Client: My target is the N-terminal HotDog domain of an acyl-CoA thioesterase-like protein from Burkholderiales: MSDSNYFTRMQRGLASAPAVAGLLGGVVRVADLVAGTLESDYIATRAFLNPAGQVQGGMLGAMLDDVTAMLVTATLADGEFCTTLNLNLSFLRPAQAGPLLGRARLERRGRNVCNVVGELRQDGQVVAIATAICMLVRPA

The starting binder is a nanobody: QVQLQESGGGLVQAGGSLRLSCAASGSIFSDAFVGWYRQAPGKQREFVAISYLEDPTDAGSVKGRFTISRDNAKNTVYLQMNSLEPEDTAVYYCNVRHNGLEYWGQGTQVTVSA

Computed backbone of the complex, before any changes:
């Protein structure tokens, strides 16, 4: 991991986090680029609830998109970024308003494409999982 | 940077009330997540309550008994705890999240005697 890339500056408070992380309450807990993993905390607010009082699946998807993309971002040099091409979600258990833990693992890093898996946990149980395909964009 | 300091903990009998305060050394932005967590000895830290854009969310185990509030002009977050039970005994921590960063207080002890 570069000592001065965007991810590192964000972690030190020297660069702004993406705006969506603010909405999601996102904070990176651990990044282990040797293992190819990253964990982030999220908070689901009452604004995220469906009529049954459970976190809407799309909002869990936003958290999973964030944690998987953040792992890829942590590996990027300045001027590079990633964009999600596909995010496939499975919802395993209802989630309640409150904290969630996101985990991501890099399955494959090609020249232009990364395959990443993610999961969200609440109260020790997996509530949702994802597979993500991220495209790497580099300066010309 | 935000520094957080909790106060207002102590010993209280079951059925009693306490109000915890969390003073911040910097500005608490209106779009920050503010919250309270607690940790009993030998247990994992658990969520108690959060507030985002003045909308509170609390844990089911404390629903209706604890109320989070904030006074942005005073850079202070509060937790009003009513109908306390011995199971509420824990160190209570203030938490703020803003712009991808997280800040914790040092904690204040609440002890509820039978």
């Amino acid at each position: 991991m570069s000592d001065s890339n965007y991810f590192t500056r964000m972690q030190r408070g020297l660069a702004s986090a993406p705006a969506v992380a603010g909405l999601l309450g996102g904070v990176v807990r651990v990044a282990d680029l040797v293992a190819g993993t990253l964990e982030s905390d999220y908070i689901a607010t009452r604004a995220f609830l469906n009529p049954a009082g459970q976190v809407q699946g799309g909002m869990l998807g936003a958290m999973l998109d964030d944690v998987t993309a953040m792992l890829v971002t942590a590996t990027l040099a300045d001027g590079e970024f990633c964009t999600t091409l596909n995010l496939n979600l499975s919802f395993l258990r209802p989630a309640q308003a409150g904290p969630l833990l996101g985990r991501a693992r890099l399955e494959r890093r090609g020249r232009n494409v990364c395959n990443v898996v993610g999961e969200l946990r609440q109260d020790g149980q997996v509530v949702a999982i994802a597979t993500a395909i991220c495209m790497l964009v580099r300066p010309a | 940077q935000v520094q957080l300091q909790e106060s207002g903990g102590g010993l209280v009998q079951a059925g009693g009330s306490l109000r915890l305060s969390c003073a911040a050394s910097g500005s608490i932005f209106s779009d920050a997540f503010v919250g309270w967590y607690r940790q009993a000895p030998g247990k994992q830290r658990e969520f108690v309550a959060i507030s985002y854009l003045e909308d509170p969310t609390d844990a089911g185990s404390v629903k209706g008994r604890f109320t989070i509030s904030r006074d942005n002009a005073k850079n202070t977050v509060y937790l009003q705890m009513n109908s306390l039970e011995p199971e509420d005994t824990a160190v209570y921590y203030c938490n703020v999240r803003h712009n991808g960063l997280e800040y914790w207080g040092q904690g204040t002890q609440v002890t509820v005697s039978a």

Where does it sit?

Consultant: Across the target's helical L23 and R46, strand residues V27, D41 and I43, and nearby loops. Numbering runs sequentially along each chain, without an antibody scheme. All structures and outcomes here are computed, not measured. Each trial mutates the baseline, the best binder so far.

Client: I'm thinking about T57V/E102R. T57 in CDR2 rests on target A97; E102 in CDR3 touches target V27, near D41. Worth it?

Consultant: Probably, yes. A gain in binding is predicted, so this becomes the baseline. V57 adds contact with target R46. R102 forms a salt bridge with D41, plausibly replacing repulsion with attraction, although it approaches the target's positive R29.

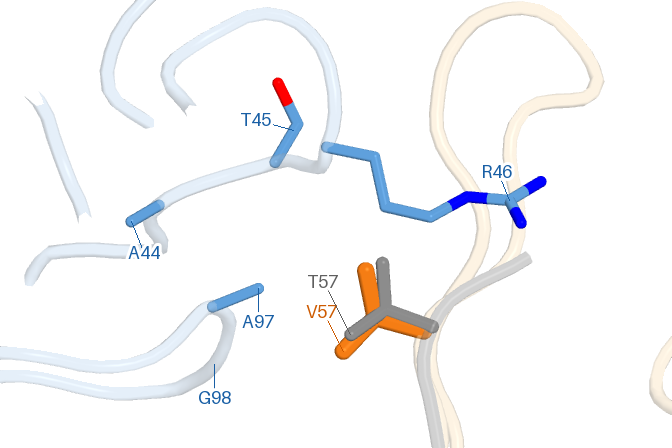
T57V beside target R46 and A97, with the old side chain gray, the new one orange and target residues blue. Here and below, any dashes link polar atoms that lie close in one sampled model; only those that persist from model to model count as bonds in the text.

Client: Tell me if F33Y/Y52F/N99D compromises binding. F33 in CDR1 covers target L23, L24, G25, I43 and T45. Y52 touches T45, and N99 hydrogen-bonds to the target's A17 backbone.

Consultant: Yes, predicted binding is compromised. Y33 gains a hydrogen bond to the L23 backbone, F52 reaches L23, and D99 bonds to target S16. Those additions don't explain the loss, though burying polar groups may carry a cost.

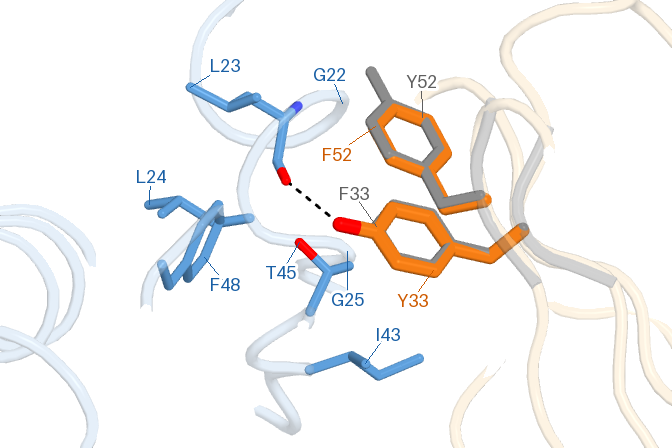
F33Y/Y52F near target L23, G25, I43 and T45.

Client: What's the effect of F33M/Y52F/R102L? F33 covers that same patch, Y52 meets T45, and R102 pairs with D41.

Consultant: Negative, by prediction. M33 retains only G25 and I43, while F52 stays on T45. L102 cannot form the salt bridge, which binder R97 takes up. Reduced packing and the lost charge could both contribute.

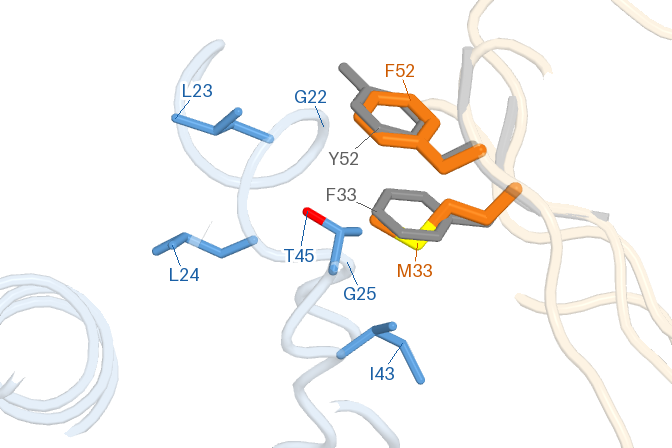
F33M/Y52F near target L23, G25, I43 and T45.

Client: Is F33A/D55Q worth trying? Besides F33's broad contact, it changes D55 in CDR2, which forms a salt bridge with target R46.

Consultant: Probably not; binding is predicted to fall sharply. A33 only grazes I43, and Q55 trades the bridge for backbone hydrogen bonds to target R46 and A47. I suspect the missing ring leaves the hydrophobic patch uncovered.

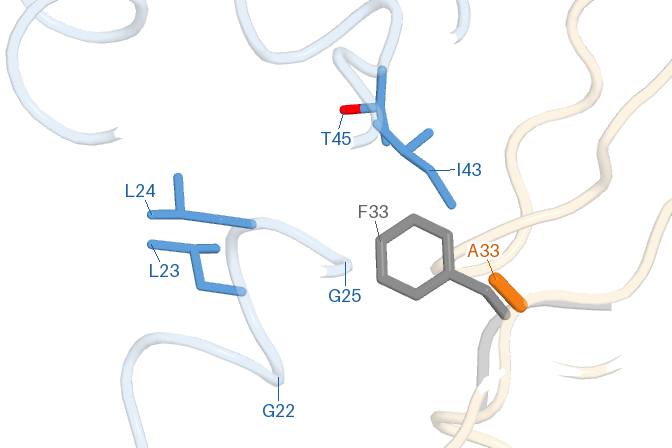
F33A facing target L23, L24, I43 and T45.

Client: Does D58Y/R97I compromise binding? D58 has no lasting target contact. R97 in CDR3 touches V27 and I43 and hydrogen-bonds to the G25 backbone.

Consultant: It doesn't; predicted binding strengthens, and both mutations join the baseline. I97 rests on V27 and Y58 stays clear of the target, while F33 loses L23 and L24. A compact hydrocarbon may suit V27 better than a charged side chain, but the mutations aren't separated.

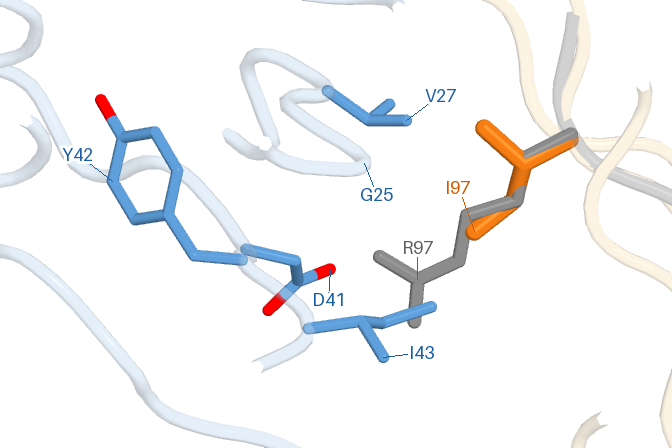
R97I beside target G25, V27 and I43.

Client: D55S/P56N? D55 pairs with target R46, which P56 just brushes.

Consultant: Neutral, as modelled, so the baseline stays. S55 bonds to the R46 backbone, and N56 remains peripheral. The salt bridge looks dispensable here, perhaps because a hydrogen bond replaces it.

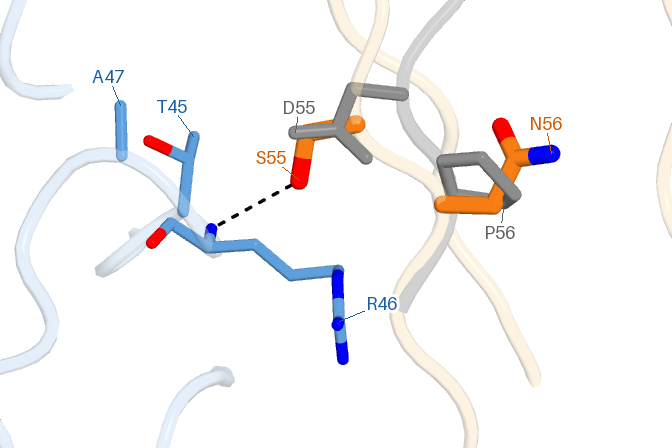
D55S/P56N beside target T45, R46 and A47.

Client: I'm considering F33S/I50Y/L101Q. F33 touches target G25, I43 and T45; I50 touches I43 and P99; L101 skims M10, Q11, G13 and V27. Worth it?

Consultant: Probably not; a large loss is predicted. S33 merely brushes target G22. Y50 lies on I43 and T45, and Q101 bonds to the M10 and Q11 backbones, but these apparently cannot make up for the lost ring at 33.

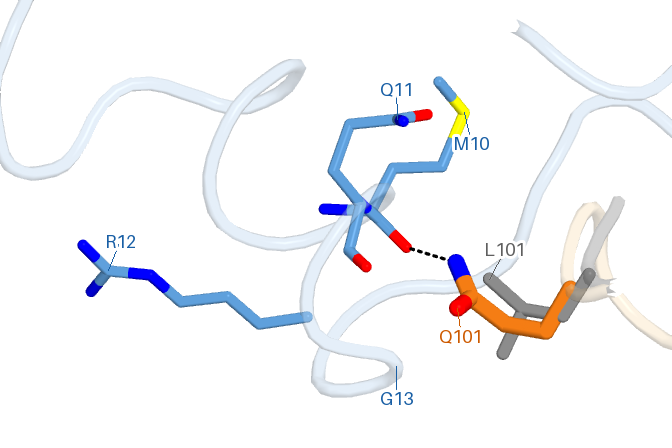
L101Q near target M10, Q11 and G13.

Client: Tell me if V34A/L53Y/P56K compromises binding. V34 and L53 make no steady target contact, and P56 grazes R46.

Consultant: It doesn't; predicted binding improves, giving a new baseline. The new side chains have little or no target contact, but binder D55 gains hydrogen bonds to T45 and the R46 backbone. CDR2 may settle differently, an indirect effect I can't assign to one mutation.

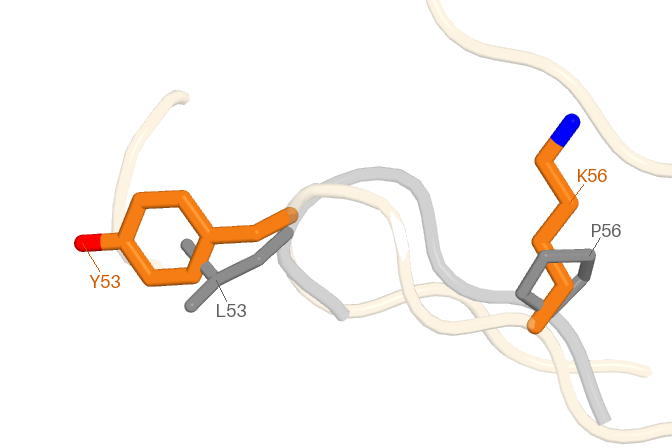
P56K/L53Y, with no target residue close enough to draw.

Client: What's the effect of K56P/I97R/R102Q? K56 brushes target R46, I97 contacts G25 and V27, and R102 pairs with D41.

Consultant: Negative, in the prediction. P56 makes a backbone hydrogen bond with R46, and R97 regains its bond to G25. However, Q102 loses the salt bridge and binder Y52 loses a bond to the G22 backbone, which may outweigh those gains.

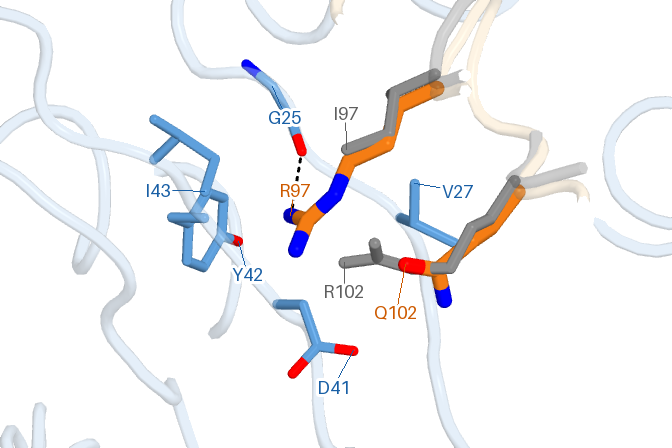
I97R/R102Q near target G25, V27 and D41.

Client: Would K56N/V57R/I97W be worthwhile? K56 is at the edge of target R46, V57 sits on target A97, and I97 on G25 and V27.

Consultant: Probably not; predicted binding drops steeply, and the nanobody docks differently. N56 loses contact, R57 pairs with target D123, and W97 lies on G25, I43 and T45. The bulkier side chains may not fit the earlier arrangement.

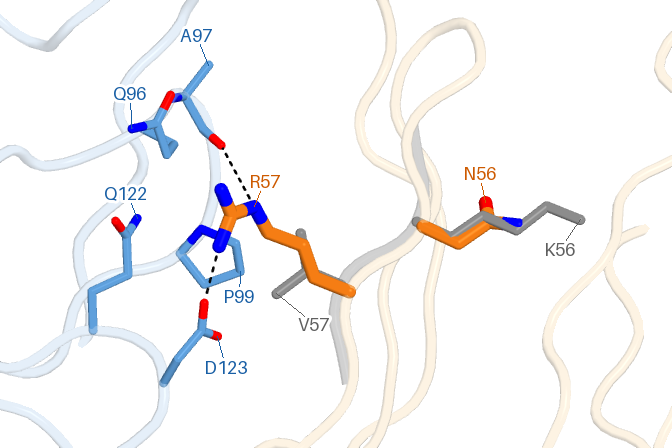
V57R/K56N near target Q96, A97 and D123, with the old binder laid onto the new pose.

Client: Does D55L/G100N compromise binding? D55 hydrogen-bonds to target T45 and the R46 and A47 backbones. G100 lightly touches target A17, G26, V27 and V28.

Consultant: Yes, severely, according to the prediction. L55 packs against T45 and A47 but its side chain cannot hydrogen-bond. N100 bonds to the target's A21 and G26 backbones, yet binder N99 loses its bond to A17, suggesting that the added bulk displaces CDR3.

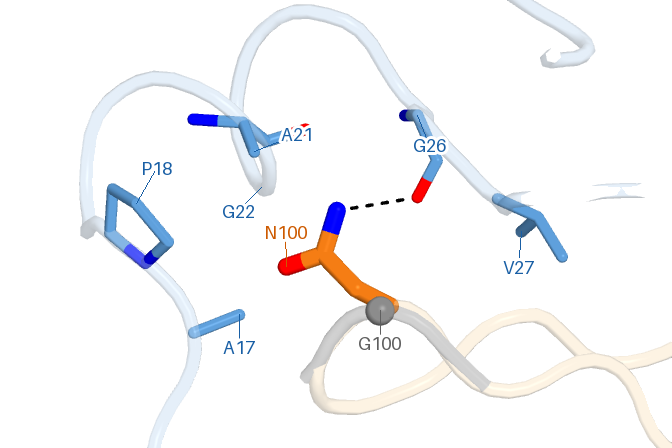
G100N among target A17, A21 and G26.

Client: And I50Q/R102L? I50 rests on target I43; R102 touches V27 and pairs with D41.

Consultant: Negative, with a large predicted loss. Q50 still meets I43 and L102 still meets V27, but the salt bridge goes. Both seem mismatched: a polar amide against hydrocarbon, and hydrocarbon beside an acid.

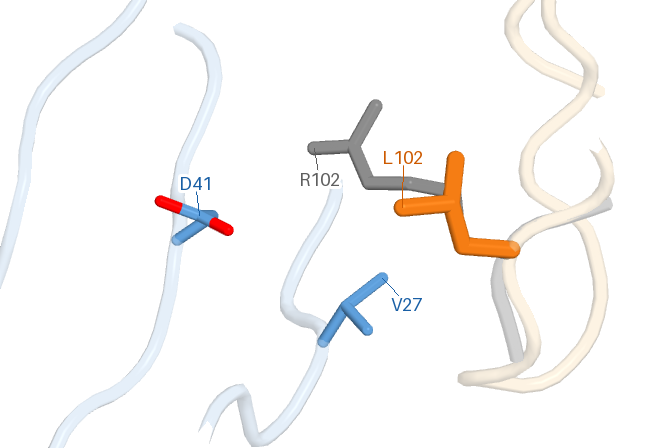
R102L beside target V27 and D41.

Client: I'm thinking about Y52F/D55L/G100A. Y52 bonds to the target's G22 backbone, D55 bonds along T45 to A47, and G100 skims A17 and G26 to V28. Worth it?

Consultant: Probably not; binding is expected to fall. F52 packs on L23 and T45, L55 on T45 and A47, and A100 makes only light contact. The lost CDR2 hydrogen bonds are the likeliest cause.

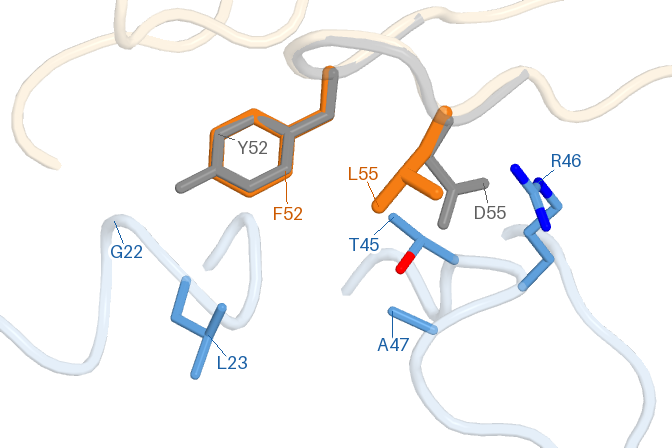
D55L/Y52F near target G22, T45, R46 and A47.

Client: Tell me if I50V/G100A compromises binding. I50 touches target I43, and G100 sits lightly against A17 and G26 to V28.

Consultant: No, predicted binding is intact, though no better, so the baseline stands. V50 keeps I43, and A100 only brushes its neighbours. Both positions seem to tolerate a one-carbon change, which also points toward CDR2 in the previous trial.

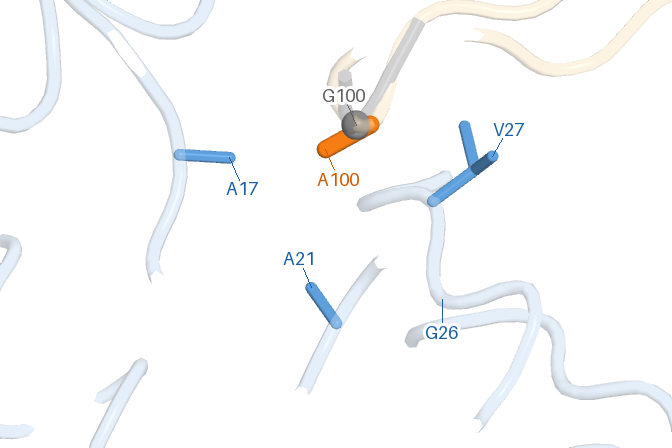
G100A near target A17, A21, G26 and V27.

Client: A verdict on D55N/L101M? D55 has its hydrogen bonds along target T45 to A47, and L101 touches target Q11.

Consultant: Negative, as computed. N55 keeps only the bond to A47, and M101 makes glancing contacts around Q11. Asparagine swaps an accepting oxygen for a donor group, which may suit this loop less well, though M101 could share the blame.

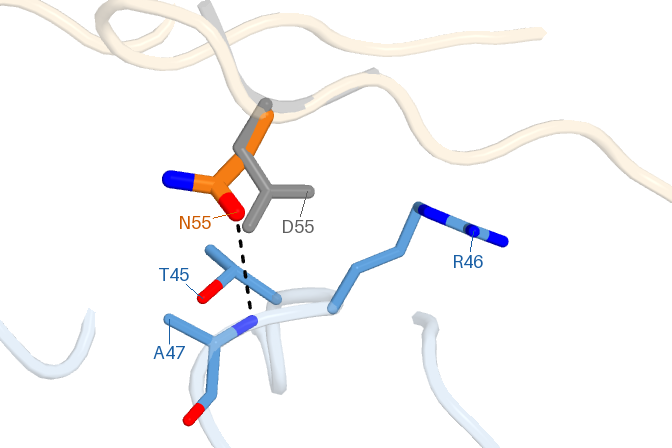
D55N beside target T45, R46 and A47.

Client: Which design comes out best?

Consultant: The one carrying V34A/L53Y/P56K/T57V/D58Y/R97I/E102R, with a confidently modelled interface and far better predicted binding than the start: QVQLQESGGGLVQAGGSLRLSCAASGSIFSDAFAGWYRQAPGKQREFVAISYYEDKVYAGSVKGRFTISRDNAKNTVYLQMNSLEPEDTAVYYCNVIHNGLRYWGQGTQVTVSA

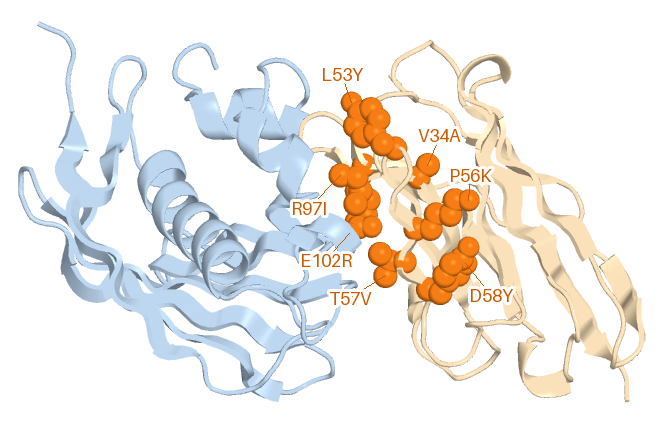
The final complex, with the target pale blue, the binder pale orange and side chains that differ from the start as orange spheres.

Client: So what does this target want?

Consultant: The predictions favor a hydrophobic core: phenylalanine at binder position 33 over target L23, G25, I43 and T45, isoleucine or valine at 50 against I43, and isoleucine at 97 on V27. Around it, they favor the binder's R102 opposite D41, Y52 bonding to G22, N99 bonding to A17, and V57 on target A97. Position 55 appears to need a small hydrogen-bonding side chain for T45 to A47; aspartate serves, and serine was tolerated in an earlier baseline.

They disfavor shrinking 33, removing the positive charge at 102, leucine at 55, glutamine at 50, and added bulk at 57, 97 or 100, beyond alanine at the last. Because mutations came in groups, each preference is an inference, and extra hydrogen bonds alone are a poor guide to predicted binding.